# Fitting a minibinder to the loops of a phosphoesterase

A binding site made of loops poses an awkward chemical problem. On this phosphoesterase from Lachnospiraceae, arginines, histidines and asparagines lie among exposed aromatic rings and stretches of open backbone. A binder has to cover the greasy patches while replacing the hydrogen bonds that nearby polar groups would otherwise make with water.

Target sequence: MKILVISDTHGRDRRMERVLKQELPVDQVIHCGDVEGRDGYLRRLVPGPCCIVGGNCDYDPKLPPSVAFNLAGHRFFVTHGHRQGVNFGMESLLRIARENQADIVCFGHTHRPVFEQQEGIWLCNPGSLTFPRQMGRAFTYLVLEVDQNGVRGEIREAE

Starting design, a helical minibinder of 93 residues: GTARFDALLAEFKRRAAAGEDLFDVLRQIEDQIGKLPDLVFENPDDPELSAARLKLAQEIYRAFVDQGLGEKADTIFKQLFGEELFQEILAAQ

Predicted structure:
Amino acid sequence: MKILVISDTHGRDRRMERVLKQELPVDQVIHCGDVEGRDGYLRRLVPGPCCIVGGNCDYDPKLPPSVAFNLAGHRFFVTHGHRQGVNFGMESLLRIARENQADIVCFGHTHRPVFEQQEGIWLCNPGSLTFPRQMGRAFTYLVLEVDQNGVRGEIREAE
Amino acid sequence: GTARFDALLAEFKRRAAAGEDLFDVLRQIEDQIGKLPDLVFENPDDPELSAARLKLAQEIYRAFVDQGLGEKADTIFKQLFGEELFQEILAAQ
Repeated sequence: MKILVISDTHGRDRRMERVLKQELPVDQVIHCGDVEGRDGYLRRLVPGPCCIVGGNCDYDPKLPPSVAFNLAGHRFFVTHGHRQGVNFGMESLLRIARENQADIVCFGHTHRPVFEQQEGIWLCNPGSLTFPRQMGRAFTYLVLEVDQNGVRGEIREAE
Repeated sequence: GTARFDALLAEFKRRAAAGEDLFDVLRQIEDQIGKLPDLVFENPDDPELSAARLKLAQEIYRAFVDQGLGEKADTIFKQLFGEELFQEILAAQ
């Protein structure tokens, strides 16, 4: 199953639109927060399942702070990460993932791409399509390919 | 446009002087700090914004160093201010 993970778009649609045109169709779209009012537009662009959580810059009460779901034999936990202090370490994020029996965590907030496994849990941060903070400052997103045999991920750059 | 940098620094210094844990203070204002690097990224030709960001980052980092917490602060500074500014702060030390 192919999953597109994006985050921290901060109300800028241009790169989000390009990424969607390039990567769709997918089995799931995940937006890890700080969508800043563009969640309705994102849902209109995605013909299939679309998970959007609220970040620290999102004031819309309709956006959930986190979501958990099963897909392709894996348990996903999606949260923005600001309430778990992800700029200060992964401990709280890993703890809440375990509480939700997740083996895949998708988060944002840091504006830095991450795809790595700690304690049997895949930590997935697509980075930001608008305000990258890592060295080189590439605008990034994440493509996951999941099945019962495992999880593969690729941090991709958007123009 | 630099008044927000000055206000944020004054808030940090006030809470530090009140004896609050510097990591807890930083954690509570991290959202405000994170927006400032993004503002400079969108306005690369504004030297006043760049200088104000550098001043804020340097003063906060100095407070951590003064308490013997410099090495523990490095990861958080990189996350909040970005690696390029963090390298500038290190070079100035």

All structures and binding outcomes here are computed by a model, not measured. Each variant is built on the best design so far, called the template, and is compared with it. Mutations always refer to the binder.

At the outset, the binder's helix 2 runs past target F88, N56, R133, F131 and R12. Helix 4 meets target N87, F88 and R112, while helix 5 lies against target M135 and R137.

## 1. E30D/Q79N

E30D/Q79N is strongly favored by the calculation and becomes the template. Each mutation shortens a side chain by one methylene while keeping its functional group. On helix 2, D30 still hydrogen-bonds to target N87 and rests against F88, but lacks the glutamate's bond to H109.

On helix 4, N79 keeps the glutamine's hydrogen bond to target R112, adds bonds to the backbone of N87 and, through its own backbone, to R133, and touches T110. Elsewhere, binder E84 gains a bond to the backbone of target G136, and binder R53 no longer sits near the like-charged target R137. The shorter amide may let the helix settle closer, although the two mutations cannot be credited separately.

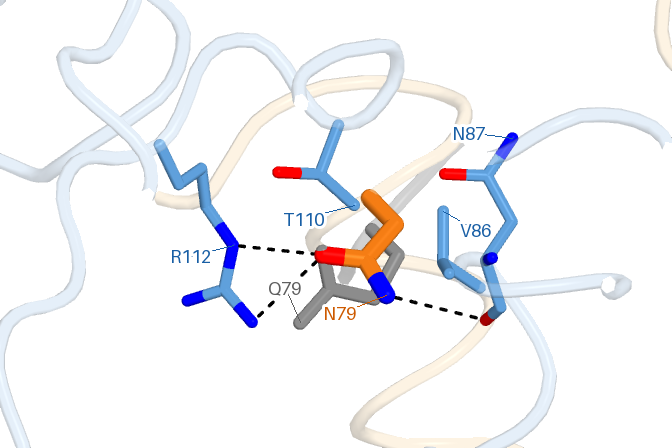
Q79N with target V86, N87, T110 and R112, showing the old side chain in gray, the new one in orange and target residues in blue. Only one of the repeated predictions is pictured each time, with dashes for its possible hydrogen bonds; the text follows the consensus of the predictions, so the two can differ.

## 2. R53Q/E83D

This pair is predicted to be beneficial and is carried forward. Position 53, on helix 3, has no lasting contact with the target as either residue. On helix 5, D83 preserves the glutamate's salt bridge to target R112, its backbone pairing with R133 and its contact with Q134 and M135. It gives up packing against R112 but adds a hydrogen bond to the M135 backbone.

A shorter acid may fit this loop more neatly. Removing a positive charge could also help near an arginine-rich site.

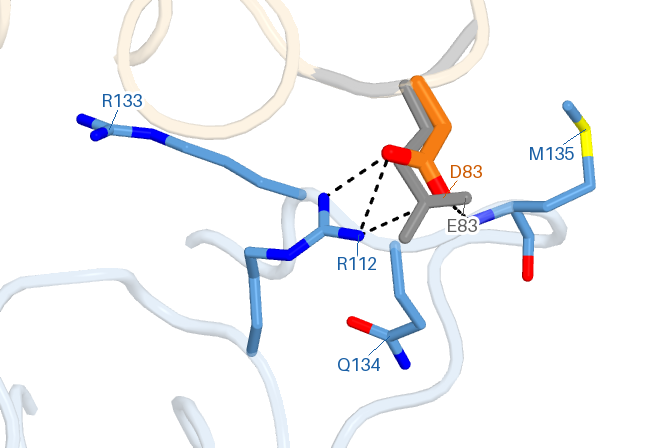
E83D with target R112, R133, Q134 and M135.

## 3. I76T/N79Q

The calculation disfavors I76T/N79Q, so the template stays. On helix 4, T76 still touches target F88, but offers the ring a smaller, more polar surface than isoleucine does. Q79 lies against target N87 without the asparagine's hydrogen bonds to the N87 backbone, R112 and R133. Those losses are a plausible cause, though the threonine may contribute.

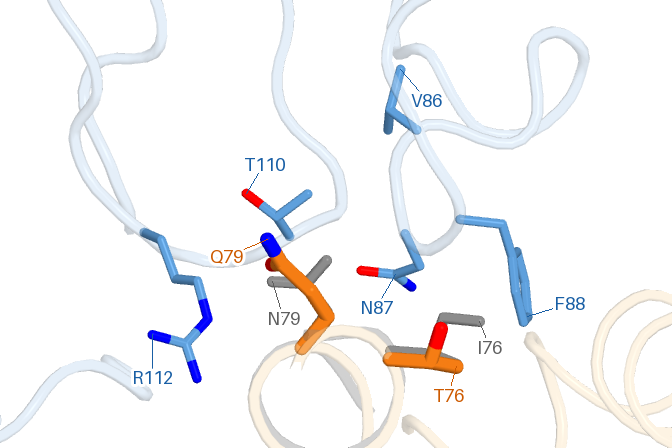
N79Q and I76T with target V86, N87, F88, T110 and R112.

## 4. E42T/Q87N

A large deleterious effect is predicted for E42T/Q87N, and it is discarded. Binder E42, on helix 2, forms a salt bridge with target R12. Threonine, short and uncharged, keeps only the contact with target F131. On helix 5, shortening binder Q87 to asparagine leaves it just grazing target M135, and binder F41 also loses contact with target P132. Both mutated positions seem to need their reach.

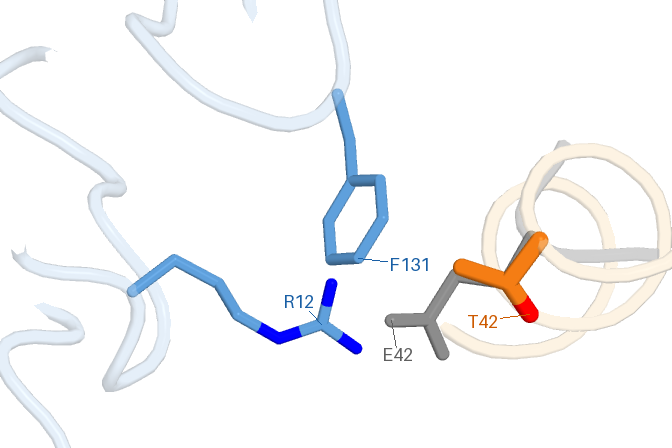
E42T with target R12 and F131.

## 5. P37A

P37A is favored by the calculation and joins the template. Either residue only brushes target R133, so the contacts do not explain the gain. Proline within a helix cannot donate the usual backbone hydrogen bond, and alanine may give a more regular helix 2 beneath the interface residues on either side.

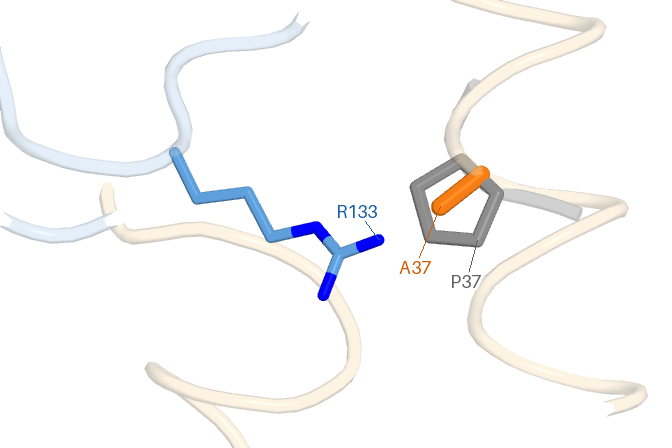
P37A with target R133.

## 6. E84D

E84D is predicted to be roughly neutral and is not adopted. The glutamate on helix 5 lies against target M135 and R137, hydrogen-bonds to the G136 backbone and forms a salt bridge with R137. Aspartate retains only the salt bridge, which suggests that charge matters more here than the additional contacts.

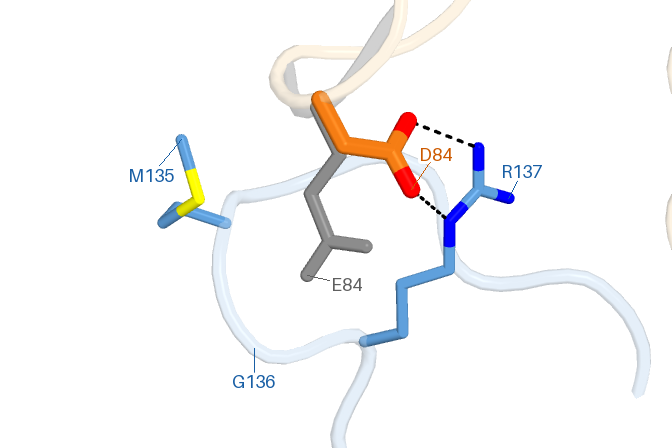
E84D with target M135, G136 and R137.

## 7. F41A/T75Q

The calculation favors F41A/T75Q, making it the new template. On helix 2, F41 touches target F131, P132, R137 and F139, whereas alanine reaches only F131. On helix 4, Q75 skims target R112, where threonine had no stable contact. Binder K35 gains contact with target C57, and binder N79 loses its backbone bond to target R133.

The large ring is evidently dispensable in this pairing. Removing it might let helix 2 seat differently, but neither mutation is tested alone.

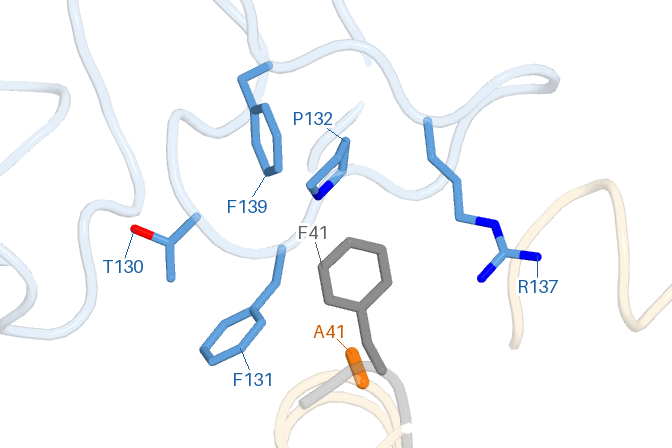
F41A with target T130, F131, P132, R137 and F139.

## 8. G34A/D83P

This variant is strongly disfavored by the calculation and is dropped. On helix 2, A34 keeps the glycine's backbone hydrogen bond to target R133. P83 retains only contact with target M135, losing the R112 salt bridge, the bonds to the R133 and M135 backbones and the contact with Q134. Neighboring binder E84 also loses its bond to target G136.

Proline has neither a charge nor a backbone NH, making it the likelier cause, although a cost from the added methyl at 34 remains possible.

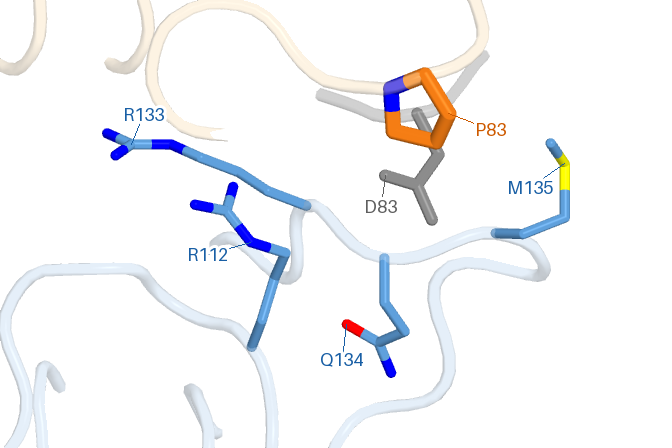
D83P with target R112, R133, Q134 and M135.

## 9. I29L/E59D/D66E

These three mutations together are predicted to be beneficial, and all are kept. Position 29 on helix 2 and positions 59 and 66 on helix 3 make no persistent target contact before or after. The only addition is that binder L80 now meets target F88. A subtle shift in helix packing is conceivable, but the contacts offer little explanation.

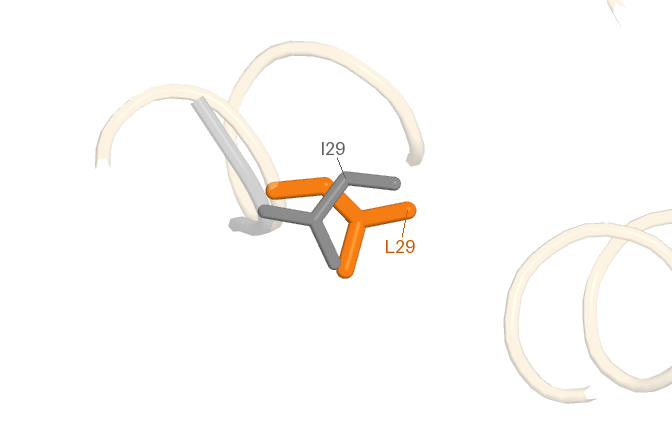
I29L, with no target residue close enough to be drawn.

## 10. D38F/N79Y/G82I

The prediction for D38F/N79Y/G82I is strongly deleterious, leaving the template unchanged. On helix 2, F38 lies against target H10, H111 and F131, but forfeits the aspartate's salt bridge to R133. Y79 touches target N87 and R112 without the asparagine's hydrogen bonds. I82, in the loop before helix 5, presses against target R133, which glycine hardly reached, and binder G34 loses its bond to that arginine.

Added hydrophobic surface appears to be a poor exchange for these polar interactions.

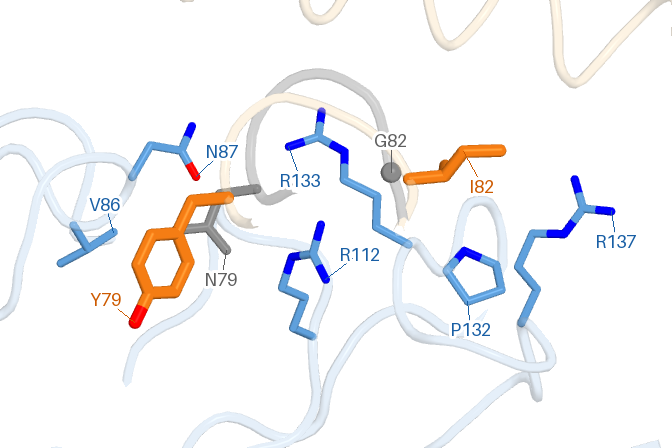
N79Y and G82I with target V86, N87, R112, P132, R133 and R137.

## 11. D30K/E84D

D30K/E84D is heavily disfavored by the calculation and is set aside. The model finds no reliable placement for the binder, so new contacts cannot be read. In the template, D30 hydrogen-bonds to target N87 and H109 beside F88, and E84 pairs with target R137.

Because E84D alone is about neutral on an earlier template, suspicion falls on D30K. It puts a long, positive hydrogen-bond donor where a compact acceptor sits.

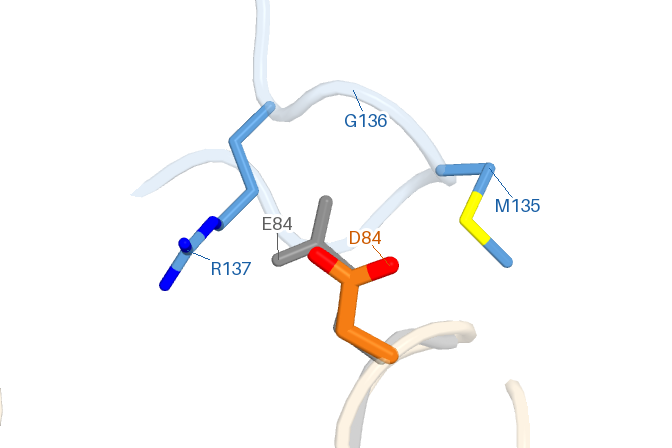
E84D with target M135, G136 and R137, with the variant laid onto the earlier design's pose.

## 12. L80P

On its own, L80P is predicted to be highly deleterious, and leucine stays. L80, on helix 4, rests against target N87 and F88, while proline makes only glancing contact with N87 and R133. The mutation removes hydrophobic cover and probably also distorts the helix next to binder N79.

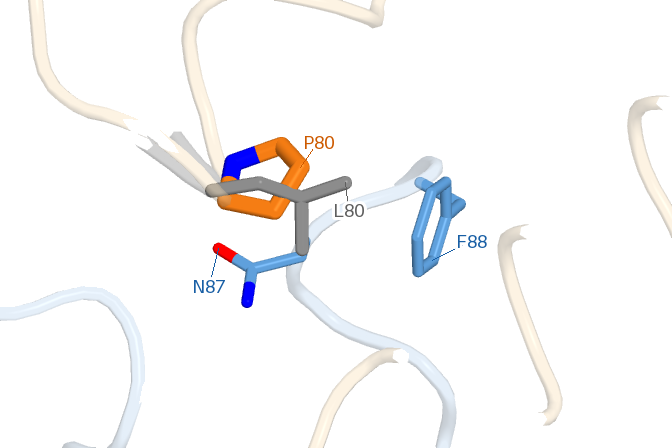
L80P with target N87 and F88.

## 13. K35Q/D83L

The calculation strongly disfavors K35Q/D83L, and neither mutation is kept. K35, on helix 2, touches target C57 and hydrogen-bonds to Y59, whereas glutamine scarcely reaches C57. L83 contacts target M135 but loses the aspartate's salt bridge and hydrogen bonds. Binder E84 and Q87 also lose contacts along the same target loop.

Leucine resembles aspartate in shape, so the pattern suggests that shape without the carboxylate is insufficient. The lost lysine may add to the cost.

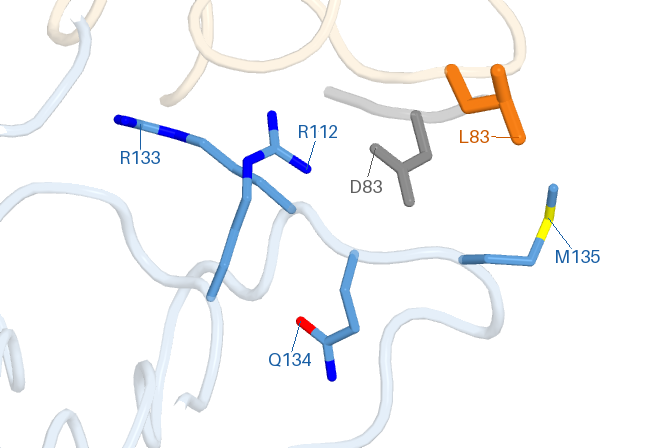
D83L with target R112, R133, Q134 and M135.

## 14. N79Q/D83E

Restoring these two starting residues is predicted to be markedly deleterious, so the template stands. Q79 still hydrogen-bonds to target N87 and, through its backbone, to R112, but the bond to the N87 backbone is gone. E83 keeps only contact with target M135, and binder E84 loses its bond to target G136.

The functional groups are unchanged, which points to length. Glutamate at 83 does reach target R112 in the earlier template containing N79, so the two positions may depend on each other.

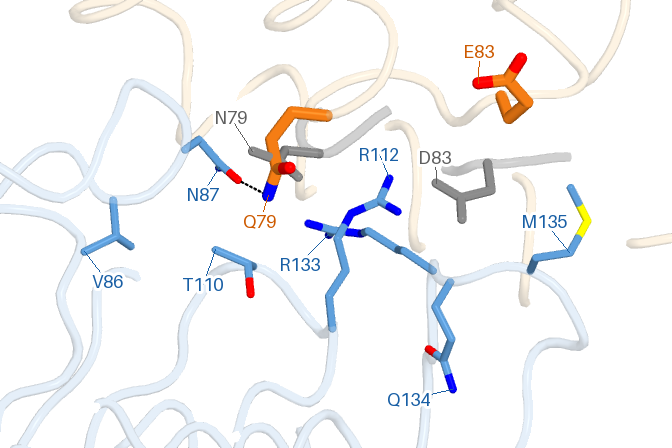
N79Q and D83E with target V86, N87, T110, R112, R133, Q134 and M135.

## 15. D38A/Q87S

D38A/Q87S is sharply disfavored by the calculation and is not retained. Alanine at 38 loses both the salt bridge to target R133 and the contact with F131, and binder G34 again loses its bond to R133. Binder S87 is almost out of reach of target M135. As with phenylalanine at 38, the missing acid is a likely cause, though the shorter side chain at 87 may share the blame.

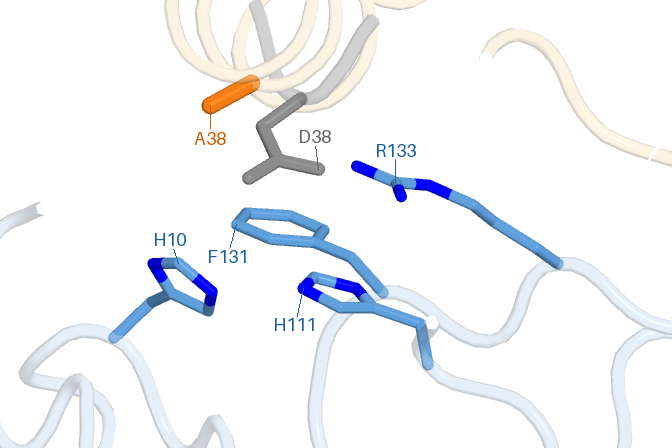
D38A with target H10, H111, F131 and R133.

## The resulting design

The best design overall is variant 9, which carries I29L, E30D, P37A, F41A, R53Q, E59D, D66E, T75Q, Q79N and E83D. The calculation strongly favors it over the starting design and models its interface with confidence.

Final sequence: GTARFDALLAEFKRRAAAGEDLFDVLRQLDDQIGKLADLVAENPDDPELSAAQLKLAQDIYRAFVEQGLGEKADQIFKNLFGDELFQEILAAQ

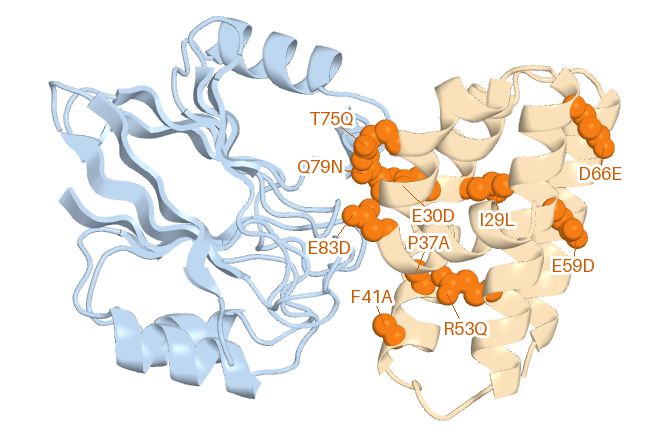
The whole final complex, with the target in pale blue, the binder in pale orange and side chains that differ from the start as orange spheres.

## What this target wants

The predictions favor acids facing the target's arginines: binder D38 at R133, E42 at R12, D83 at R112 and either glutamate or aspartate at 84 for R137. They also favor short polar side chains near the target's loops, with binder D30 bonding to N87 and H109, and binder N79 and D83 reaching the target backbone. Most of these preferences are inferred from combined mutations.

Around target F88, the favored design keeps hydrophobic cover from binder L26, I76 and L80. It also retains long side chains at binder K35, facing target C57 and Y59, and binder Q87, facing target M135. Alanine is preferred to proline at 37 and is sufficient at 41.

The predictions argue against proline at 80 or 83, lysine at 30, lengthening 79 and 83 together, and trading the salt bridges and hydrogen bonds of 38, 79 or 83 for hydrophobic bulk.